# Refining a nanobody against 7,8-dihydroneopterin aldolase

The target was 7,8-dihydroneopterin aldolase, a folate biosynthesis enzyme, from a Chloroflexota bacterium. The site was a largely helical surface where glutamates and other polar residues lay alongside hydrophobic side chains.

Target sequence: MNHSSDRIILNEMNFFAYHGVYPDEKKNGQNFIVDLELYTDLSTAGKSDNLKHTIDYSNVYEIIKQIMETSSKNLLESLCEEISKTLLESFKISSVRIKIKKPDIKLSGDEIGYAAIEIFRTKI

The binder was a 115-residue nanobody, numbered sequentially along its chain: QVQLVESGGALVQPGGSLRLSCAASGFTVSRGFSRWYRQAPGKEREWVAGMNSRASTKSYEDSVKGRFTISRDDARNTVYLQMNSLKPEDTAVYYCNVIGQEGYWGQGTQVTVSS

All structures and outcomes were computed rather than measured, so read each binding effect as a prediction. Each trial modified the best design so far, called the parent.

## Trial 1: Arg31 to Gly and Phe33 to Arg

Relative to the parent, Arg31 to Gly with Phe33 to Arg greatly weakened the predicted association. In the binder's CDR1 loop, Arg31 had only grazed target Glu89 and Ser90, while Phe33 had rested against Ile63 and Gln66. The variant could not be placed reliably. A charge beside hydrophobic Ile63 may have been costly, but neither substitution was tested alone.

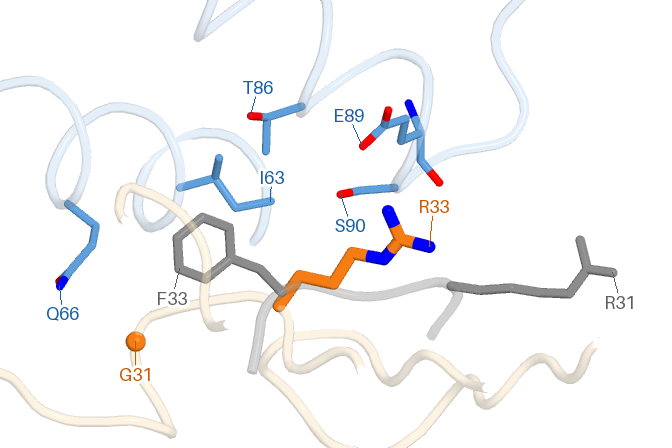
Arg31 to Gly and Phe33 to Arg, with old side chains in gray, new ones in orange, and target Ile63, Gln66, Glu89 and Ser90 in blue. The close-ups each come from a single predicted structure, whose polar contacts are dashed; the text follows the consensus of the predictions, so the two can differ.

## Trial 2: Gly100 to Leu

Gly100 to Leu amounted to a downgrade in predicted binding. The backbone of Gly100, in CDR3, had hydrogen-bonded to target Asn59, and the variant had no dependable pose. Leucine adds bulk and restricts backbone angles, either of which might have disturbed the loop.

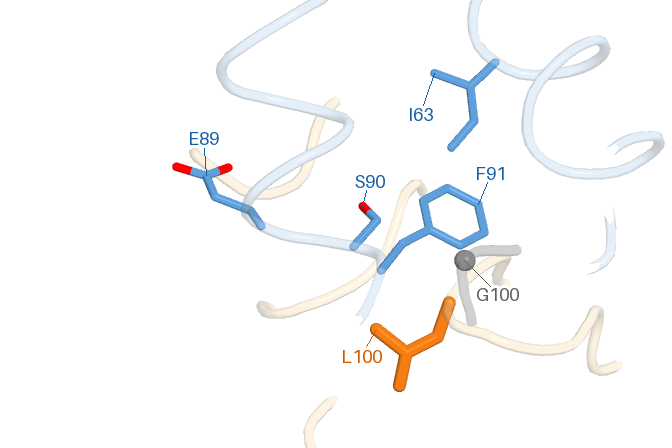
Gly100 to Leu, with target Ile63, Glu89, Ser90 and Phe91.

## Trial 3: Gly100 to His

The Gly100 to His variant was predicted to bind worse. His100 lost the backbone bond to target Asn59 and merely brushed Glu89 and Ser90. Binder Ile99 exchanged packing against target Glu62 for Phe91, and binder Trp47 gained a hydrogen bond to Gln66. The larger residue apparently forced a less favorable arrangement.

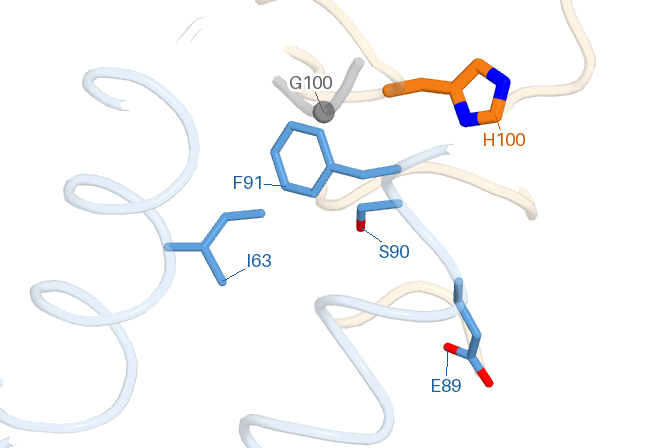
Gly100 to His, with target Ile63, Glu89, Ser90 and Phe91.

## Trial 4: Arg35 to Ile and Gly100 to Asn

When introduced together, Arg35 to Ile and Gly100 to Asn severely impaired modelled binding. Binder Arg35 had formed a salt bridge with target Glu62, and had both hydrogen-bonded to and packed against Gln66. Isoleucine cannot supply those polar interactions, and replacing Gly100 again risked its bond to Asn59. No reliable pose emerged, and the two effects could not be separated.

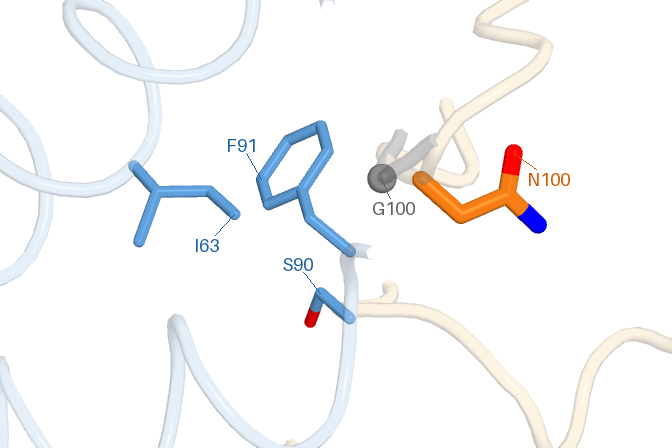
Gly100 to Asn, with target Ile63, Ser90 and Phe91.

## Trial 5: Thr57 to Ser

Compared with the parent, Thr57 to Ser left the predicted association essentially unaltered. Either residue at this CDR2 position made only glancing contact with target Glu82, so threonine's extra methyl group probably contributed little. The starting design remained the parent.

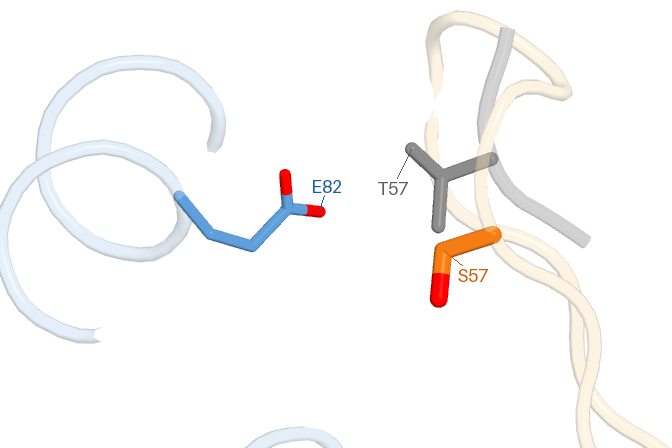
Thr57 to Ser, with target Glu82.

## Trial 6: Ser56 to Asp

Ser56 to Asp was an upgrade to computed binding and was carried forward. Neither residue held a persistent contact with the target, so the contacts did not explain why this CDR2 substitution helped.

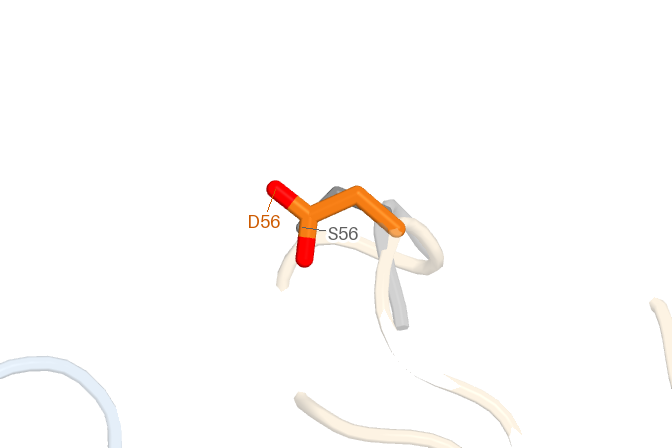
Ser56 to Asp, with no target residue close enough to be drawn.

## Trial 7: Phe33 to Tyr and Ser53 to Pro

The variant combining Phe33 to Tyr and Ser53 to Pro was predicted to bind better and became the parent. Binder Phe33 had lain against target Ile63, Gln66 and, in the outgoing parent, Thr86; tyrosine kept Ile63 and Gln66. In CDR2, Ser53's hydrogen bond to target Glu89 gave way to proline packing against Thr86 and Glu89. Proline may also have stiffened the loop, although this trial alone could not assign the credit.

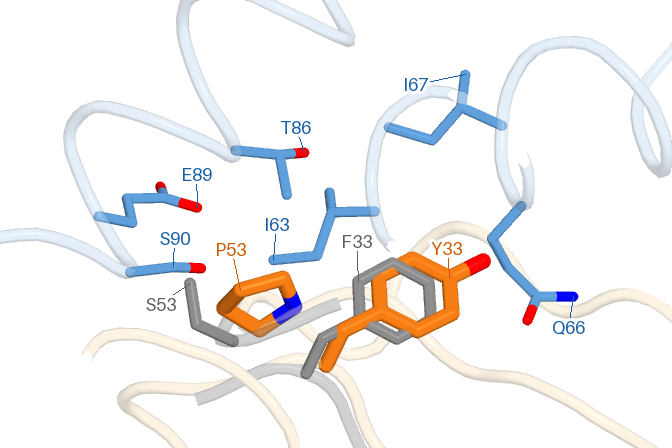
Phe33 to Tyr and Ser53 to Pro, with target Ile63, Gln66, Thr86 and Glu89.

## Trial 8: Asn52 to His

Placed in this binder, Asn52 to His sharply impaired predicted binding. Asn52 had hydrogen-bonded to target Glu82. Histidine kept that bond, added another to Thr86 and pressed against Ile67 and Glu82, so the contacts did not account for the loss. Accommodating the ring may have cost more than its interactions returned.

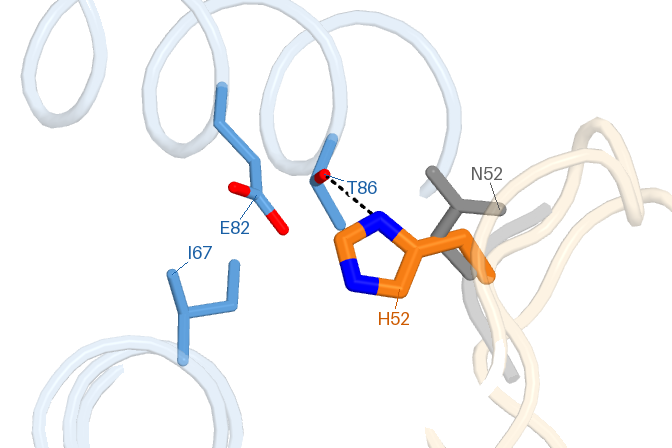
Asn52 to His, with target Ile67, Glu82 and Thr86.

## Trial 9: Gln101 to Arg

Relative to the parent, Gln101 to Arg greatly weakened the modelled association. Binder Gln101 had hydrogen-bonded to the backbone of target Thr54 and Lys92, packed against Lys92, and bonded backbone to backbone with Ser90. The variant gave no trustworthy pose. Glutamine's amide both donates and accepts hydrogen bonds, and the longer arginine side chain, which only donates, probably could not reproduce that fit.

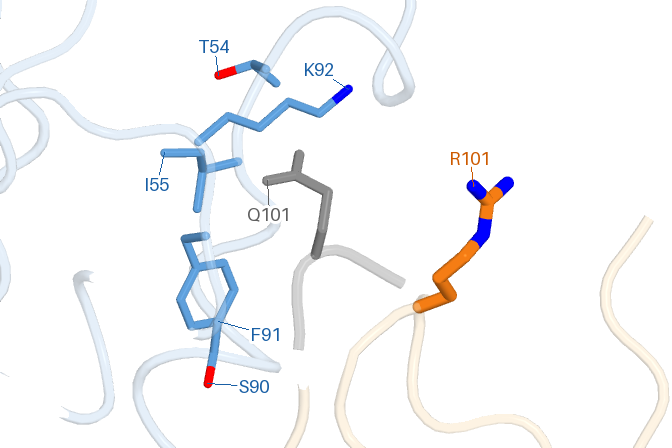
Gln101 to Arg laid onto the parent's pose, with target Thr54, Ser90 and Lys92.

## Trial 10: Arg35 to His

Arg35 to His was a major downgrade to predicted binding. Histidine still leaned on target Gln66 but lost the hydrogen bond to it and the salt bridge with Glu62. Binder Ile99 also stopped packing against Glu62. Shorter and mostly uncharged, histidine seemingly lacked what this acidic spot favored.

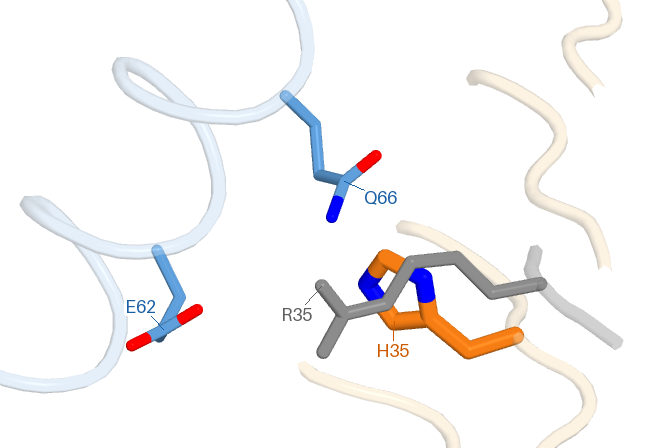
Arg35 to His, with target Glu62 and Gln66.

## Trial 11: Ile99 to Tyr

The Ile99 to Tyr variant was expected to bind far worse. In CDR3, Ile99 had nestled against target Asn59, Glu62 and Ile63. The variant's placement was uncertain, but a long aromatic side chain with a polar tip plausibly fitted poorly where a compact aliphatic one had sat.

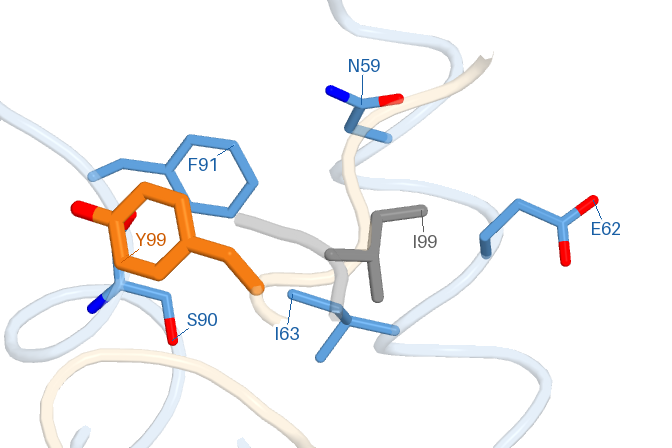
Ile99 to Tyr laid onto the parent's pose, with target Asn59, Glu62 and Ile63.

## Trial 12: Gly103 to Gln

When introduced into this binder, Gly103 to Gln improved predicted binding and was kept. Glycine had scarcely reached target Asn59, whereas glutamine hydrogen-bonded to Glu62. The gain likely came from offering another donor to the carboxylate already paired with binder Arg35.

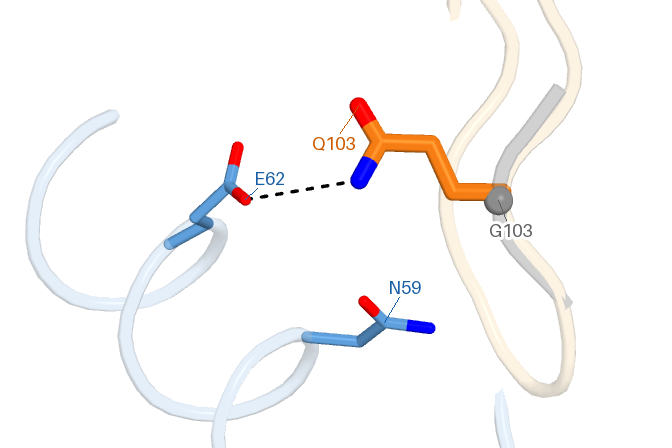
Gly103 to Gln, with target Asn59 and Glu62.

## Trial 13: Tyr33 to His and Glu102 to Lys

Against the new parent, Tyr33 to His with Glu102 to Lys greatly weakened the computed association. Tyrosine's packing against target Ile63 and Gln66 faded to light contact with these residues, Thr86 and Ser90. Binder Glu102 had skimmed target Lys52 and Asn59, while lysine skimmed only Asn59, and neighboring Gln103 lost its bond to Glu62. The smaller, more polar ring, the charge reversal, or both could have been responsible.

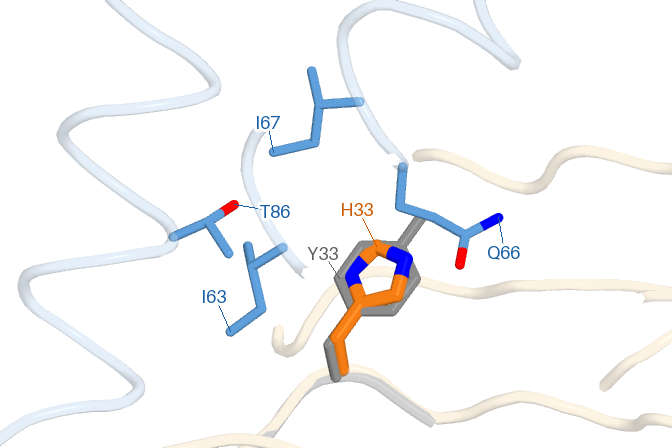
Tyr33 to His, with target Ile63, Gln66, Ile67 and Thr86.

## Trial 14: Tyr33 to Phe

Tyr33 to Phe was a roughly neutral substitution for predicted binding, and tyrosine stayed. Phenylalanine preserved the packing against target Ile63 and Gln66 and also reached Ile67. The hydroxyl thus appeared dispensable, which pointed to Pro53 as the likelier source of the gain in trial 7.

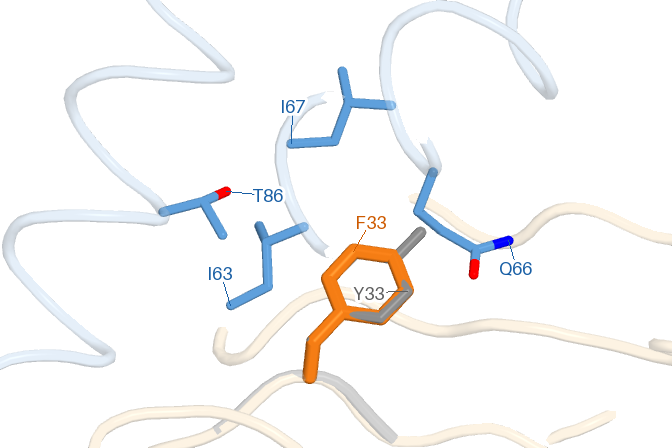
Tyr33 to Phe, with target Ile63, Gln66, Ile67 and Thr86.

## Trial 15: Arg31 to Asn

The Arg31 to Asn variant was predicted to bind about as well as the parent and was not adopted. Both residues only grazed target Glu89 and Ser90. Merely lying near a glutamate apparently earned arginine little.

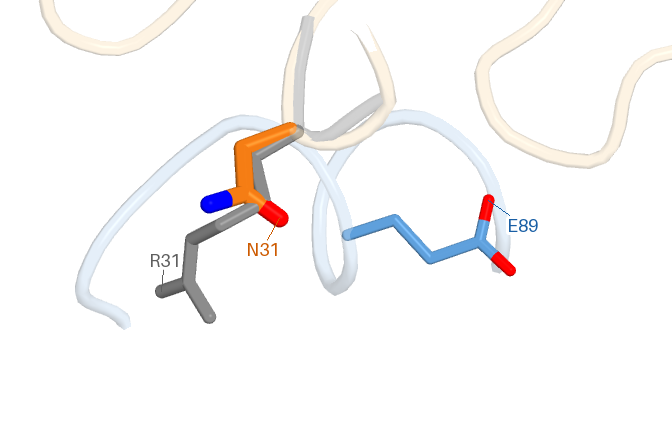
Arg31 to Asn, with target Glu89.

## Trial 16: Gly32 to Ala and Ile99 to Gln

Introduced together, Gly32 to Ala and Ile99 to Gln severely impaired modelled binding. Binder position 32 stayed in marginal contact with target Ser90. Gln99 still packed against target Asn59 and Ile63 and now hydrogen-bonded to Asn59 and Glu62. However, binder Arg35 lost its salt bridge with Glu62, and the backbone bond to Asn59 shifted from Gly100 to Gln101. Gln99 may have competed for its neighbors' partners, though an effect of Ala32 could not be excluded.

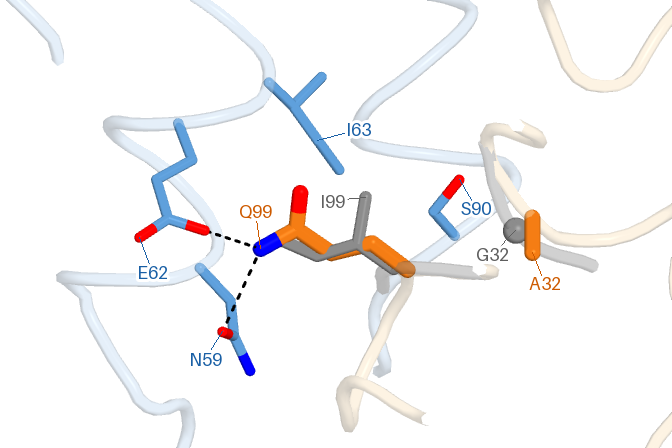
Gly32 to Ala and Ile99 to Gln, with target Asn59, Glu62, Ile63 and Ser90.

## The resulting design

The best design overall had this sequence: QVQLVESGGALVQPGGSLRLSCAASGFTVSRGYSRWYRQAPGKEREWVAGMNPRADTKSYEDSVKGRFTISRDDARNTVYLQMNSLKPEDTAVYYCNVIGQEQYWGQGTQVTVSS

It carried Phe33 to Tyr, Ser53 to Pro, Ser56 to Asp and Gly103 to Gln, and was predicted to bind far better than the start, with a confidently modelled interface. Binder Asp56 ended up near the like charge of target Glu82, leaving its benefit unexplained.

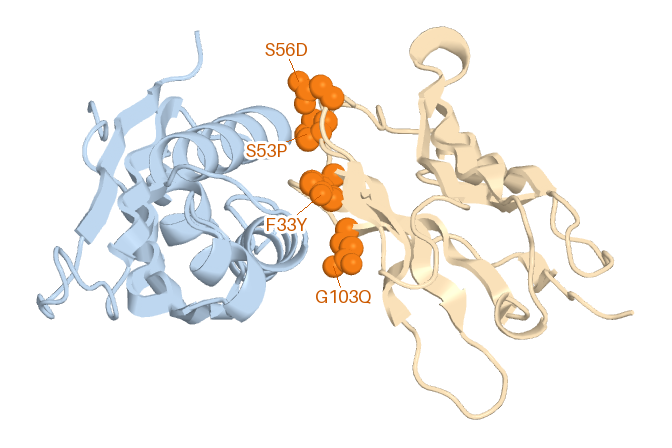
The whole final complex, with the target in pale blue, the binder in pale orange and side chains that differ from the start as orange spheres.

## What this target wants from a binder

Around target Glu62, the predictions favored a long, positive side chain at binder position 35 and a hydrogen-bond donor at 103. Against target Ile63, they favored aliphatic Ile99 and tyrosine or phenylalanine at 33. They also favored glycine at 100 and the amide of Gln101 for reaching the target's backbone.

In CDR2, the preference was for compact, polar Asn52 by target Glu82, aspartate at 56 and probably proline at 53. Binder Arg54 formed salt bridges with target Glu82 and Glu89, and binder Trp47 and Ser59 met target Thr70, but these positions were never varied. Positions 31 and 57 tolerated the polar replacements tried singly.

The predictions argued against replacing Arg35 or Gly100, enlarging residues 52, 99 or 101, and adding hydrogen bonds at the expense of the salt bridge to target Glu62.